# Substitutions in a minibinder against a Pseudomonas TIGR02646 family protein

Target, a TIGR02646 family protein from Pseudomonas: MIKVNRTRRPAAIKENSIPWRNDYLLAVASQDKVKIKTTESRYRNKAIKNELQKMFSKKCAFCESLIEHISYSHIEHFKPKSKYRGKAFQWSNLLLACGVCNGKAYKGDNFPLKNEDGPIINPTLENPSDHLSFTYDEAAGAAIIKSKSKRGETTLTLLGLNRTDLIISRSQIIKKIYALHLIYKNQKTPQEIKSEILEILNEAATATQQYSAFAKALLP

Starting binder: MSESEIILERFKKLVKKYRKKPKNPKEKRLFRVLIRKFLRFFLNGNKKKVYKLFKILKEFLKSFK

Predicted starting complex, target first:
């Protein structure tokens, strides 16, 4: 999870967020199931999807996995629309998230309150590194996230950011970065090769790269 | 040993043999470009291009006698 700067809302949000919200809230108040379903899905819009894809560099906002086939199902409500209906079309409430982090086994419709050690970290509003640490455990051969705060622990647990499949996937990448970090640190490595390793380590730490929070933590 | 570990061990051996490094600025720049490409393909998991570049790097180092 890295800090992500929000881009300007797309025209679809600027023009429609208020009428879409009003129609949705009226449908909910009327208990009309067909209208609720029709009005609640209007955020599934190509301009919104394309802007979120650009903002998040095709990565999940939470786990930083690349999403190979970005669809409308990857538009995530940070505050779930079922509990925060007035925020269903708010630009600042929309993220790009993978189907696993957003799935019922993890985030789903859950949004822990302050008295439940929430809310979870919003990577567009705050720096995740204030609440999470991104480490490579050499003995385990594993890229592991640790909490630095109660909100960090709630985020780590709710989103399952150390689930087995995710650890396997990110450890394959971060293991290589860790090995290059050790070669860079070795006094016997020629300076010309250290310089090229450093360039590659810096590239891996950029916002466009998978699991760049770990790569950034491994910068010399 | 995994394939990534095999590639890393071969790269470490190449680094140790760099003692016959290029003396001329054009050769130094070319060597650094080849190393950077190798490292990028290594991180991306493109093993075919990694082995191709590794062969080129080994031949390039032999030419500095």
């Amino acid at each position: 999870m890295i800090k992500v700067n929000r881009t300007r809302r797309p025209a679809a949000i600027k023009e429609n967020s208020i009428p879409w919200r009003n129609d949705y809230l009226l449908a909910v108040a009327s208990q009309d199931k067909v209208k609720i379903k029709t009005t609640e899905s209007r955020y599934r819009n190509k301009a919104i999807k394309n802007e979120l894809q650009k903002m998040f560099s095709k990565k999940c906002a939470f786990c930083e996995s690349l999403i190979e086939h970005i669809s409308y199902s990857h538009i995530e409500h940070f505050k779930p629309k079922s509990k925060y209906r007035g925020k269903a079309f708010q630009w600042s409430n929309l993220l790009l998230a993978c189907g696993v982090c957003n799935g019922k086994a993890y985030k789903g419709d859950n949004f822990p309150l302050k008295n439940e050690d929430g809310p979870i970290i919003n990577p567009t509003l705050e720096n995740p590194s204030d609440h999470l640490s991104f480490t490579y455990d050499e003995a385990a051969g594993a890229a592991i996230i640790k909490s630095k705060s109660k909100r960090g622990e709630t985020t780590l647990t709710l989103l399952g950011l150390n689930r087995t499949d995710l650890i396997i996937s990110r450890s394959q990448i971060i293991k290589k970065i860790y090995a290059l970090h050790l070669i860079y640190k070795n006094q016997k490595t020629p300076q010309e090769i250290k310089s090229e390793i450093l360039e590659i380590l810096n590239e891996a730490a950029t916002a466009t790269q998978q699991y760049s929070a770990f790569a950034k933590a491994l910068l010399p | 040993m995994s394939e990534s570990e095999i590639i890393l061990e071969r790269f470490k051996k190449l680094v140790k043999k760099y003692r016959k490094k290029p003396k001329n600025p054009k050769e130094k720049r070319l060597f650094r470009v080849l190393i950077r490409k190798f490292l990028r393909f290594f991180l991306n998991g493109n093993k075919k291009k990694v082995y191709k570049l590794f062969k080129i790097l080994k031949e390039f180092l032999k030419s500095f006698k």

All structures and effects on binding are computed estimates, not measurements.

## 1. E5K/K28E/F42L/L43F

One would expect E5K/K28E/F42L/L43F to bind far more weakly than the starting design, which remains the current lead. Binder F42 and L43 originally meet target K176, with L43 also reaching L180 and I200. The mutant cannot be placed reliably. Crowding by F43 is one possible cause; repulsion between E28 and target E192 is another.

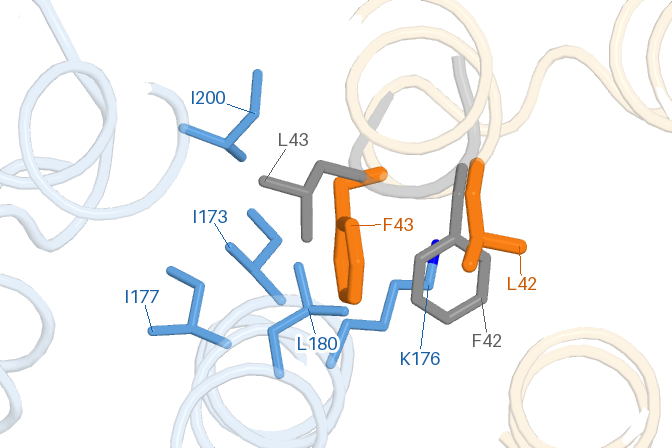
L43F/F42L overlaid on the lead's pose, with old side chains gray, new ones orange, and target I173, K176, I177, L180 and I200 blue. Throughout, dashed lines are the polar contacts of just the one model drawn; a bond that most other predictions lack is treated as absent in the text.

## 2. R19K/L43V

Compared with the current lead, R19K/L43V shows a predicted loss of affinity. Binder position 19 has no lasting contact either way. The shorter V43 trades target K176, L180 and I200 for I177, and binder F11 loses target I183, suggesting thinner hydrophobic coverage.

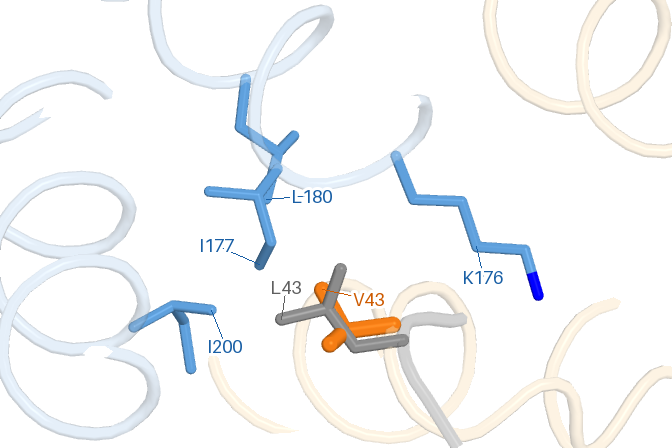
L43V beside target K176, I177, L180 and I200.

## 3. V15I/K21F

In V15I/K21F, the modelled interaction is roughly preserved, and the lead stands. Binder F21 replaces a salt bridge to target E192 with packing against P190, E192 and I193, while I15 keeps target I193 but loses T189. Gains and losses may cancel.

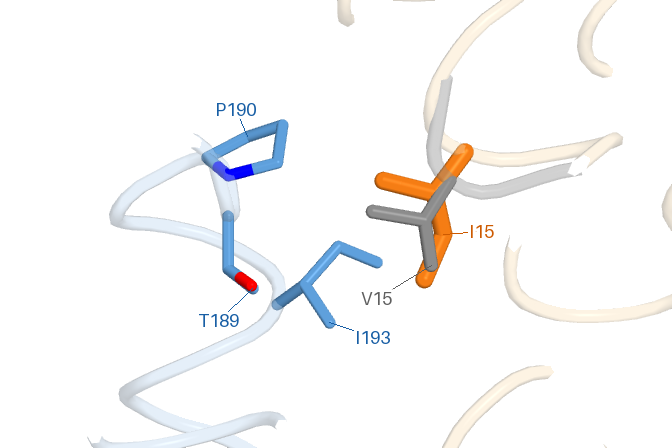
V15I beside target T189, P190 and I193.

## 4. S4E/F11W/R32H/L39Y

In predicted binding, S4E/F11W/R32H/L39Y is far inferior to the current lead. No dependable complex emerges. Binder L39 normally nestles among target L180, E196, I197 and I200, where tyrosine may not fit, and R32H removes an arginine paired with target E196.

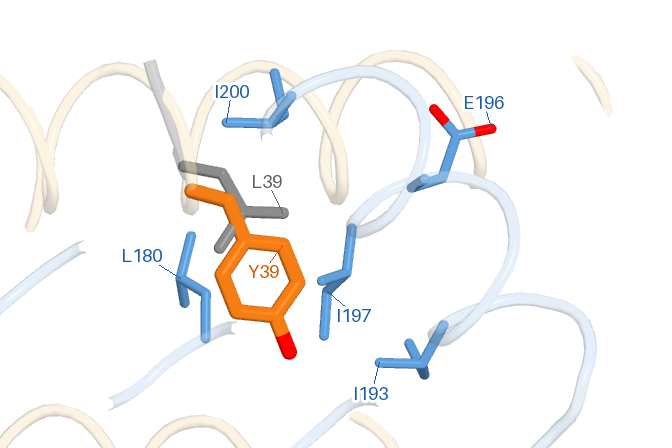
L39Y among target L180, I193, E196, I197 and I200.

## 5. F11Y/Y18W/K21H/F42W

Set against the current lead, F11Y/Y18W/K21H/F42W is judged far worse in computed binding. It enlarges three binder aromatics: F11 at target I183, Y18 at target P190, E192 and I193, and F42 at target K176. Excess bulk is plausible, but the mutant's placement is too uncertain to tell.

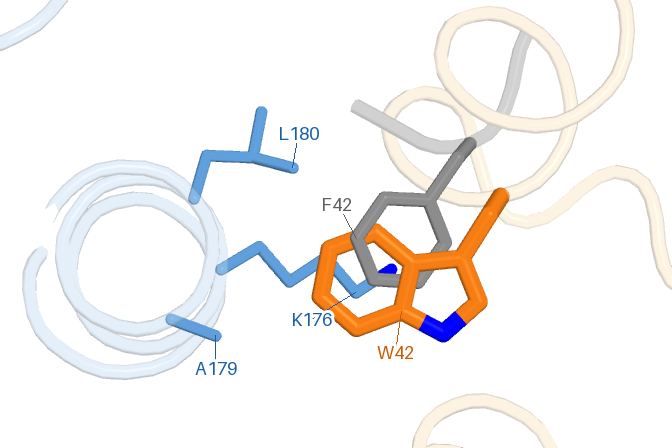
F42W beside target K176, A179 and L180.

## 6. E5M/R36L/R40I/L43Y

E5M/R36L/R40I/L43Y is expected to bind much more weakly than the current lead. Binder R36 and R40 form salt bridges with target E196 and E203, which aliphatic side chains cannot reproduce. Y43 may also crowd its site, though no trustworthy arrangement shows this.

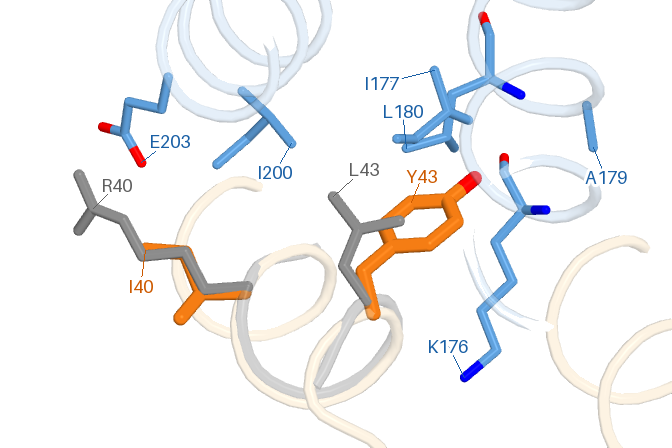
L43Y/R40I overlaid on the lead's pose, with target K176, I177, A179, L180, I200 and E203.

## 7. I35G/F42L

Relative to the current lead, I35G/F42L shows a large loss of predicted affinity. Binder I35 ordinarily rests against target E196, and F42 against K176; the mutant finds no convincing position. Glycine removes a side chain and may destabilize the second helix, but F42L could contribute too.

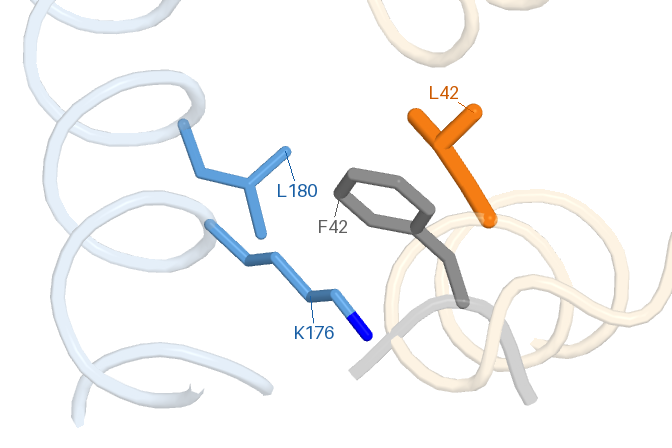
F42L beside target K176 and L180.

## 8. R36K/L43V

In R36K/L43V, the modelled interaction is weaker than the current lead's. The binder shifts, and its K36 bridges to target E199 instead of E196 while losing I200. V43 exchanges target K176 for I177. Valine has now accompanied two setbacks, although never alone.

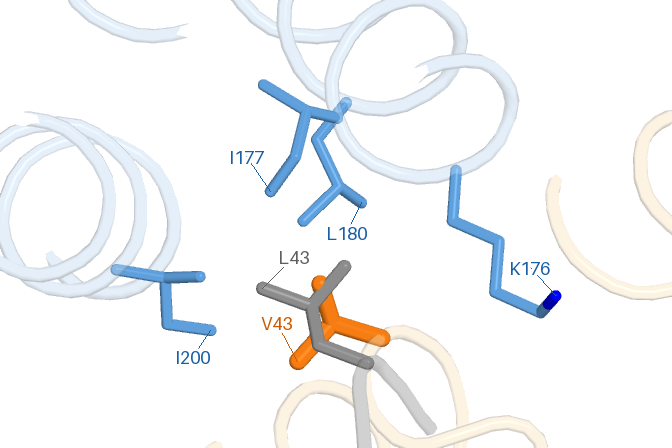
L43V with target K176, I177, L180 and I200.

## 9. S4D/R32F

For predicted binding, S4D/R32F makes the binder superior to the current lead, and both substitutions are carried forward. Binder F32 gives up the salt bridge to target E196 but still lies against E192 and E196, and reaches I193, which binder F31 releases. The ring plausibly suits a surface formed by isoleucine and the glutamates' methylene groups. Binder D4 brings negative charge within grazing distance of target K175 and K176. Either change could account for the gain.

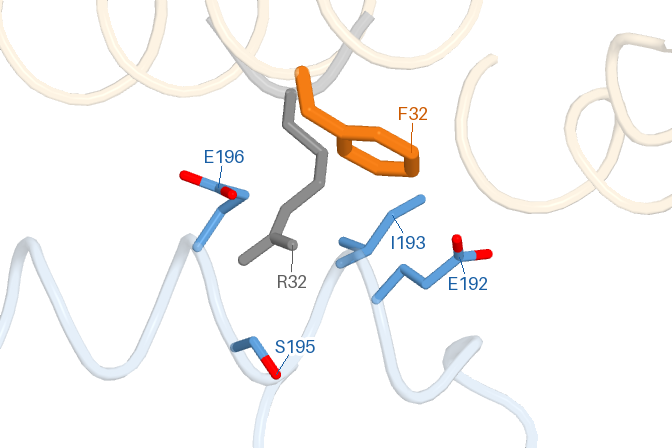
R32F beside target E192, I193, S195 and E196.

## 10. V15I/Y18F/F31L/F32Q

Assessed against the current lead, V15I/Y18F/F31L/F32Q has worse computed binding. In the lead, binder Y18 hydrogen-bonds to target E192 and covers P190 and I193; F18, lacking the hydroxyl, holds none of these. Q32 only brushes target E196, and binder K28 loses its salt bridge to E192. Together these changes appear to loosen this end of the interface.

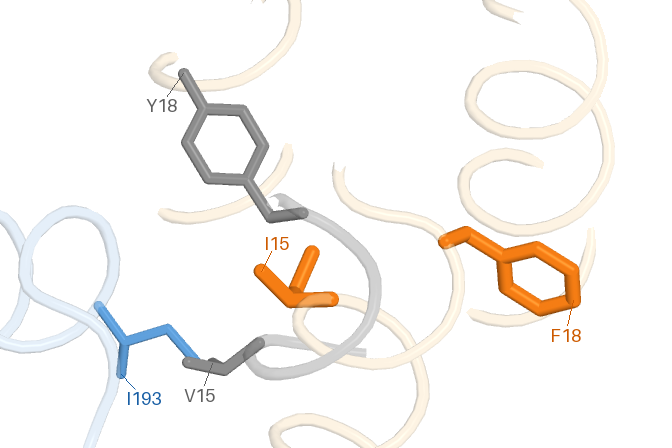
V15I/Y18F near target I193, with the previous binder overlaid on the new pose.

## 11. L43V/V50A/F54Y/K65T

One would expect L43V/V50A/F54Y/K65T to bind more tightly than the current lead, and all four substitutions are kept. Binder V43 retains target I177 and I200 while releasing K176 and L180, and binder D4 gains a salt bridge to K176. The other substituted positions make no persistent target contact. Since L43V also appears in two poorer mutants, its effect may depend on context, perhaps D4, or the other substitutions may help indirectly.

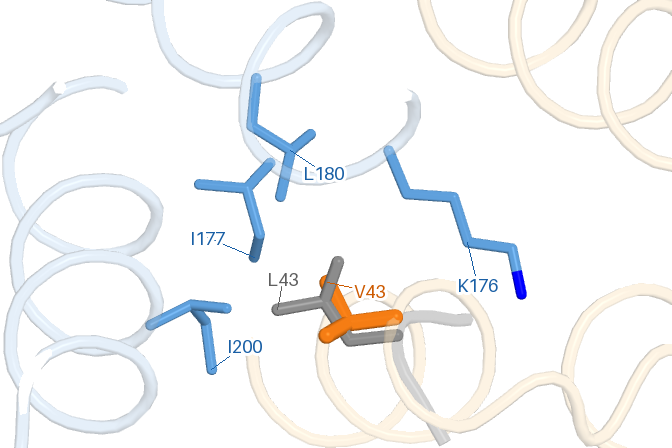
L43V near target K176, I177, L180 and I200.

## 12. K28R/L39M

Compared with the current lead, K28R/L39M shows a steep drop in predicted affinity. Binder R28 keeps its charge but loses the salt bridge to target E192. M39 meets the same residues as leucine, yet binder F32 loses target I193 and V43 loses target I200. Apparently even conservative replacements can disturb neighbouring packing.

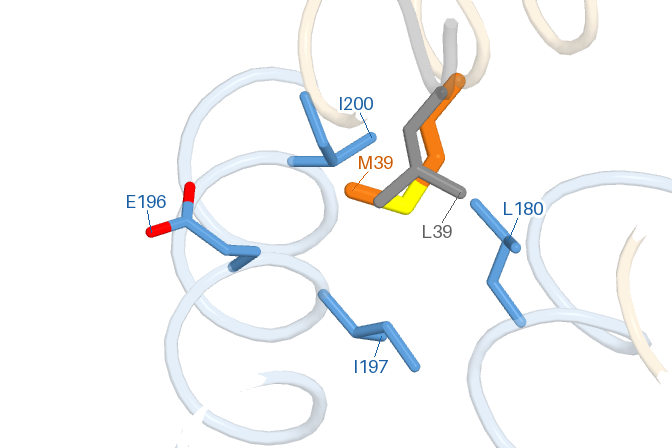
L39M among target L180, E196, I197 and I200.

## 13. L8W/V43L

In L8W/V43L, the computed interaction is greatly weakened relative to the current lead, with no reliable binding geometry. Earlier leads accommodate binder L43, so suspicion falls on W8, which may be too large for the place L8 occupies against target A179.

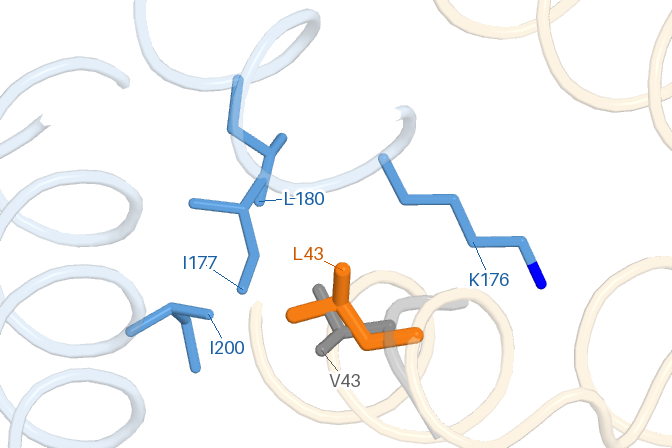
V43L beside target K176, I177, L180 and I200.

## 14. I35R/L39F/N44Q/G45Y

In modelled binding, I35R/L39F/N44Q/G45Y is far inferior to the current lead. Its contacts cannot be assigned with confidence. Binder I35 and L39 both adjoin target E196, with L39 also meeting L180, I197 and I200, so larger replacements may overfill this region. Replacing binder G45 could also strain its loop.

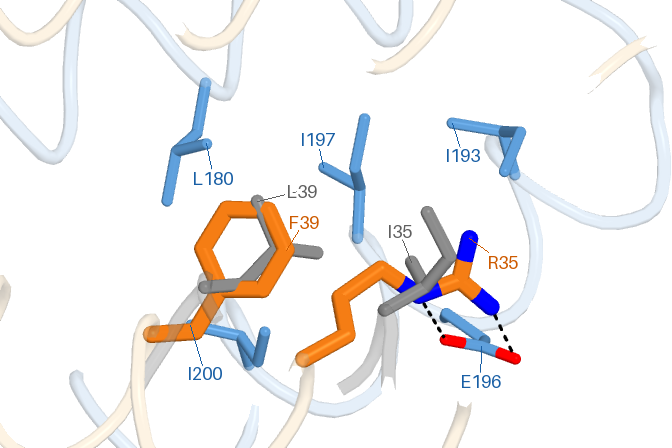
L39F/I35R among target L180, I193, E196, I197 and I200.

## 15. K12D/Y18L

Weighed against the current lead, K12D/Y18L is judged far worse in predicted binding. Binder L18 merely grazes target P190, losing I193 and the hydrogen bond to E192. D12 still meets target I183, but binder F11 no longer does. The missing tyrosine is a likely cause, although the charge reversal may matter too.

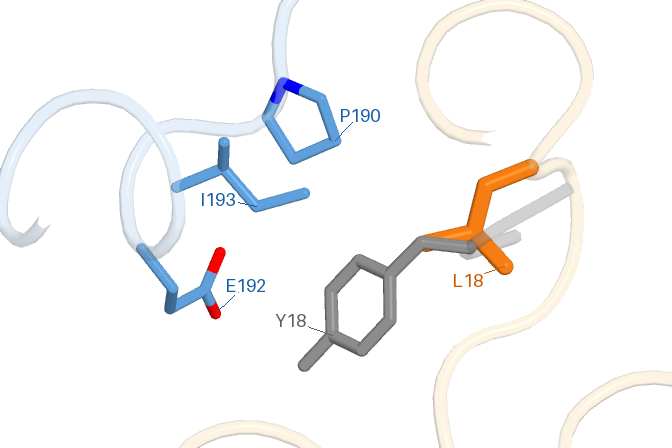
Y18L beside target P190, E192 and I193.

## The resulting design and the target's preferences

The best design carries S4D/R32F/L43V/V50A/F54Y/K65T and is predicted to bind far better than the start, in a confidently modelled complex.

Its sequence: MSEDEIILERFKKLVKKYRKKPKNPKEKRLFFVLIRKFLRFFVNGNKKKAYKLYKILKEFLKSFT

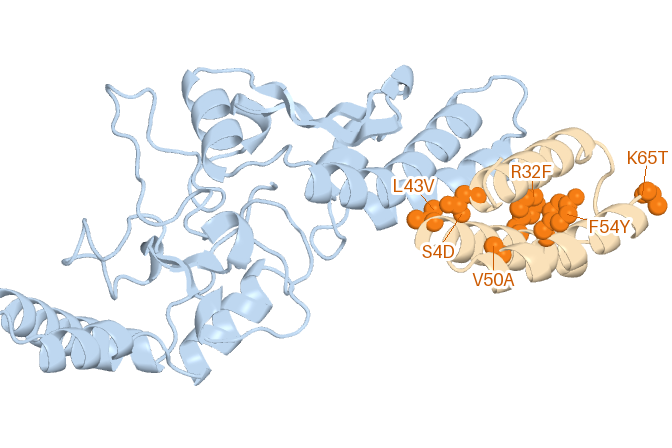
The final complex, with the target pale blue, the binder pale orange and side chains differing from the start as orange spheres.

The predictions favor a closely fitted hydrophobic centre. Binder L39 sits among target L180, E196, I197 and I200, flanked by I35 against target E196, F42 against K176 and L180, and a modest aliphatic residue at 43, valine or leucine according to context. On the binder's first helix, L8 meets target A179, F11 and K12 meet I183, and V15 meets T189 and I193. Aromatic rings are favored around target I193: binder F32, and Y18 with its hydrogen bond to E192.

Around this centre, the predictions favor complementary charges. Binder D4 pairs with target K175 and K176, while binder K28, R36 and R40 pair with target E192, E196 and E203, respectively.

They disfavor mutants that put large aromatics at binder positions 8, 39 or 43, replace Y18, I35, L39 or F42, or strip away the arginines at 36 and 40. Because every mutant combines substitutions, these preferences for individual positions remain inferences.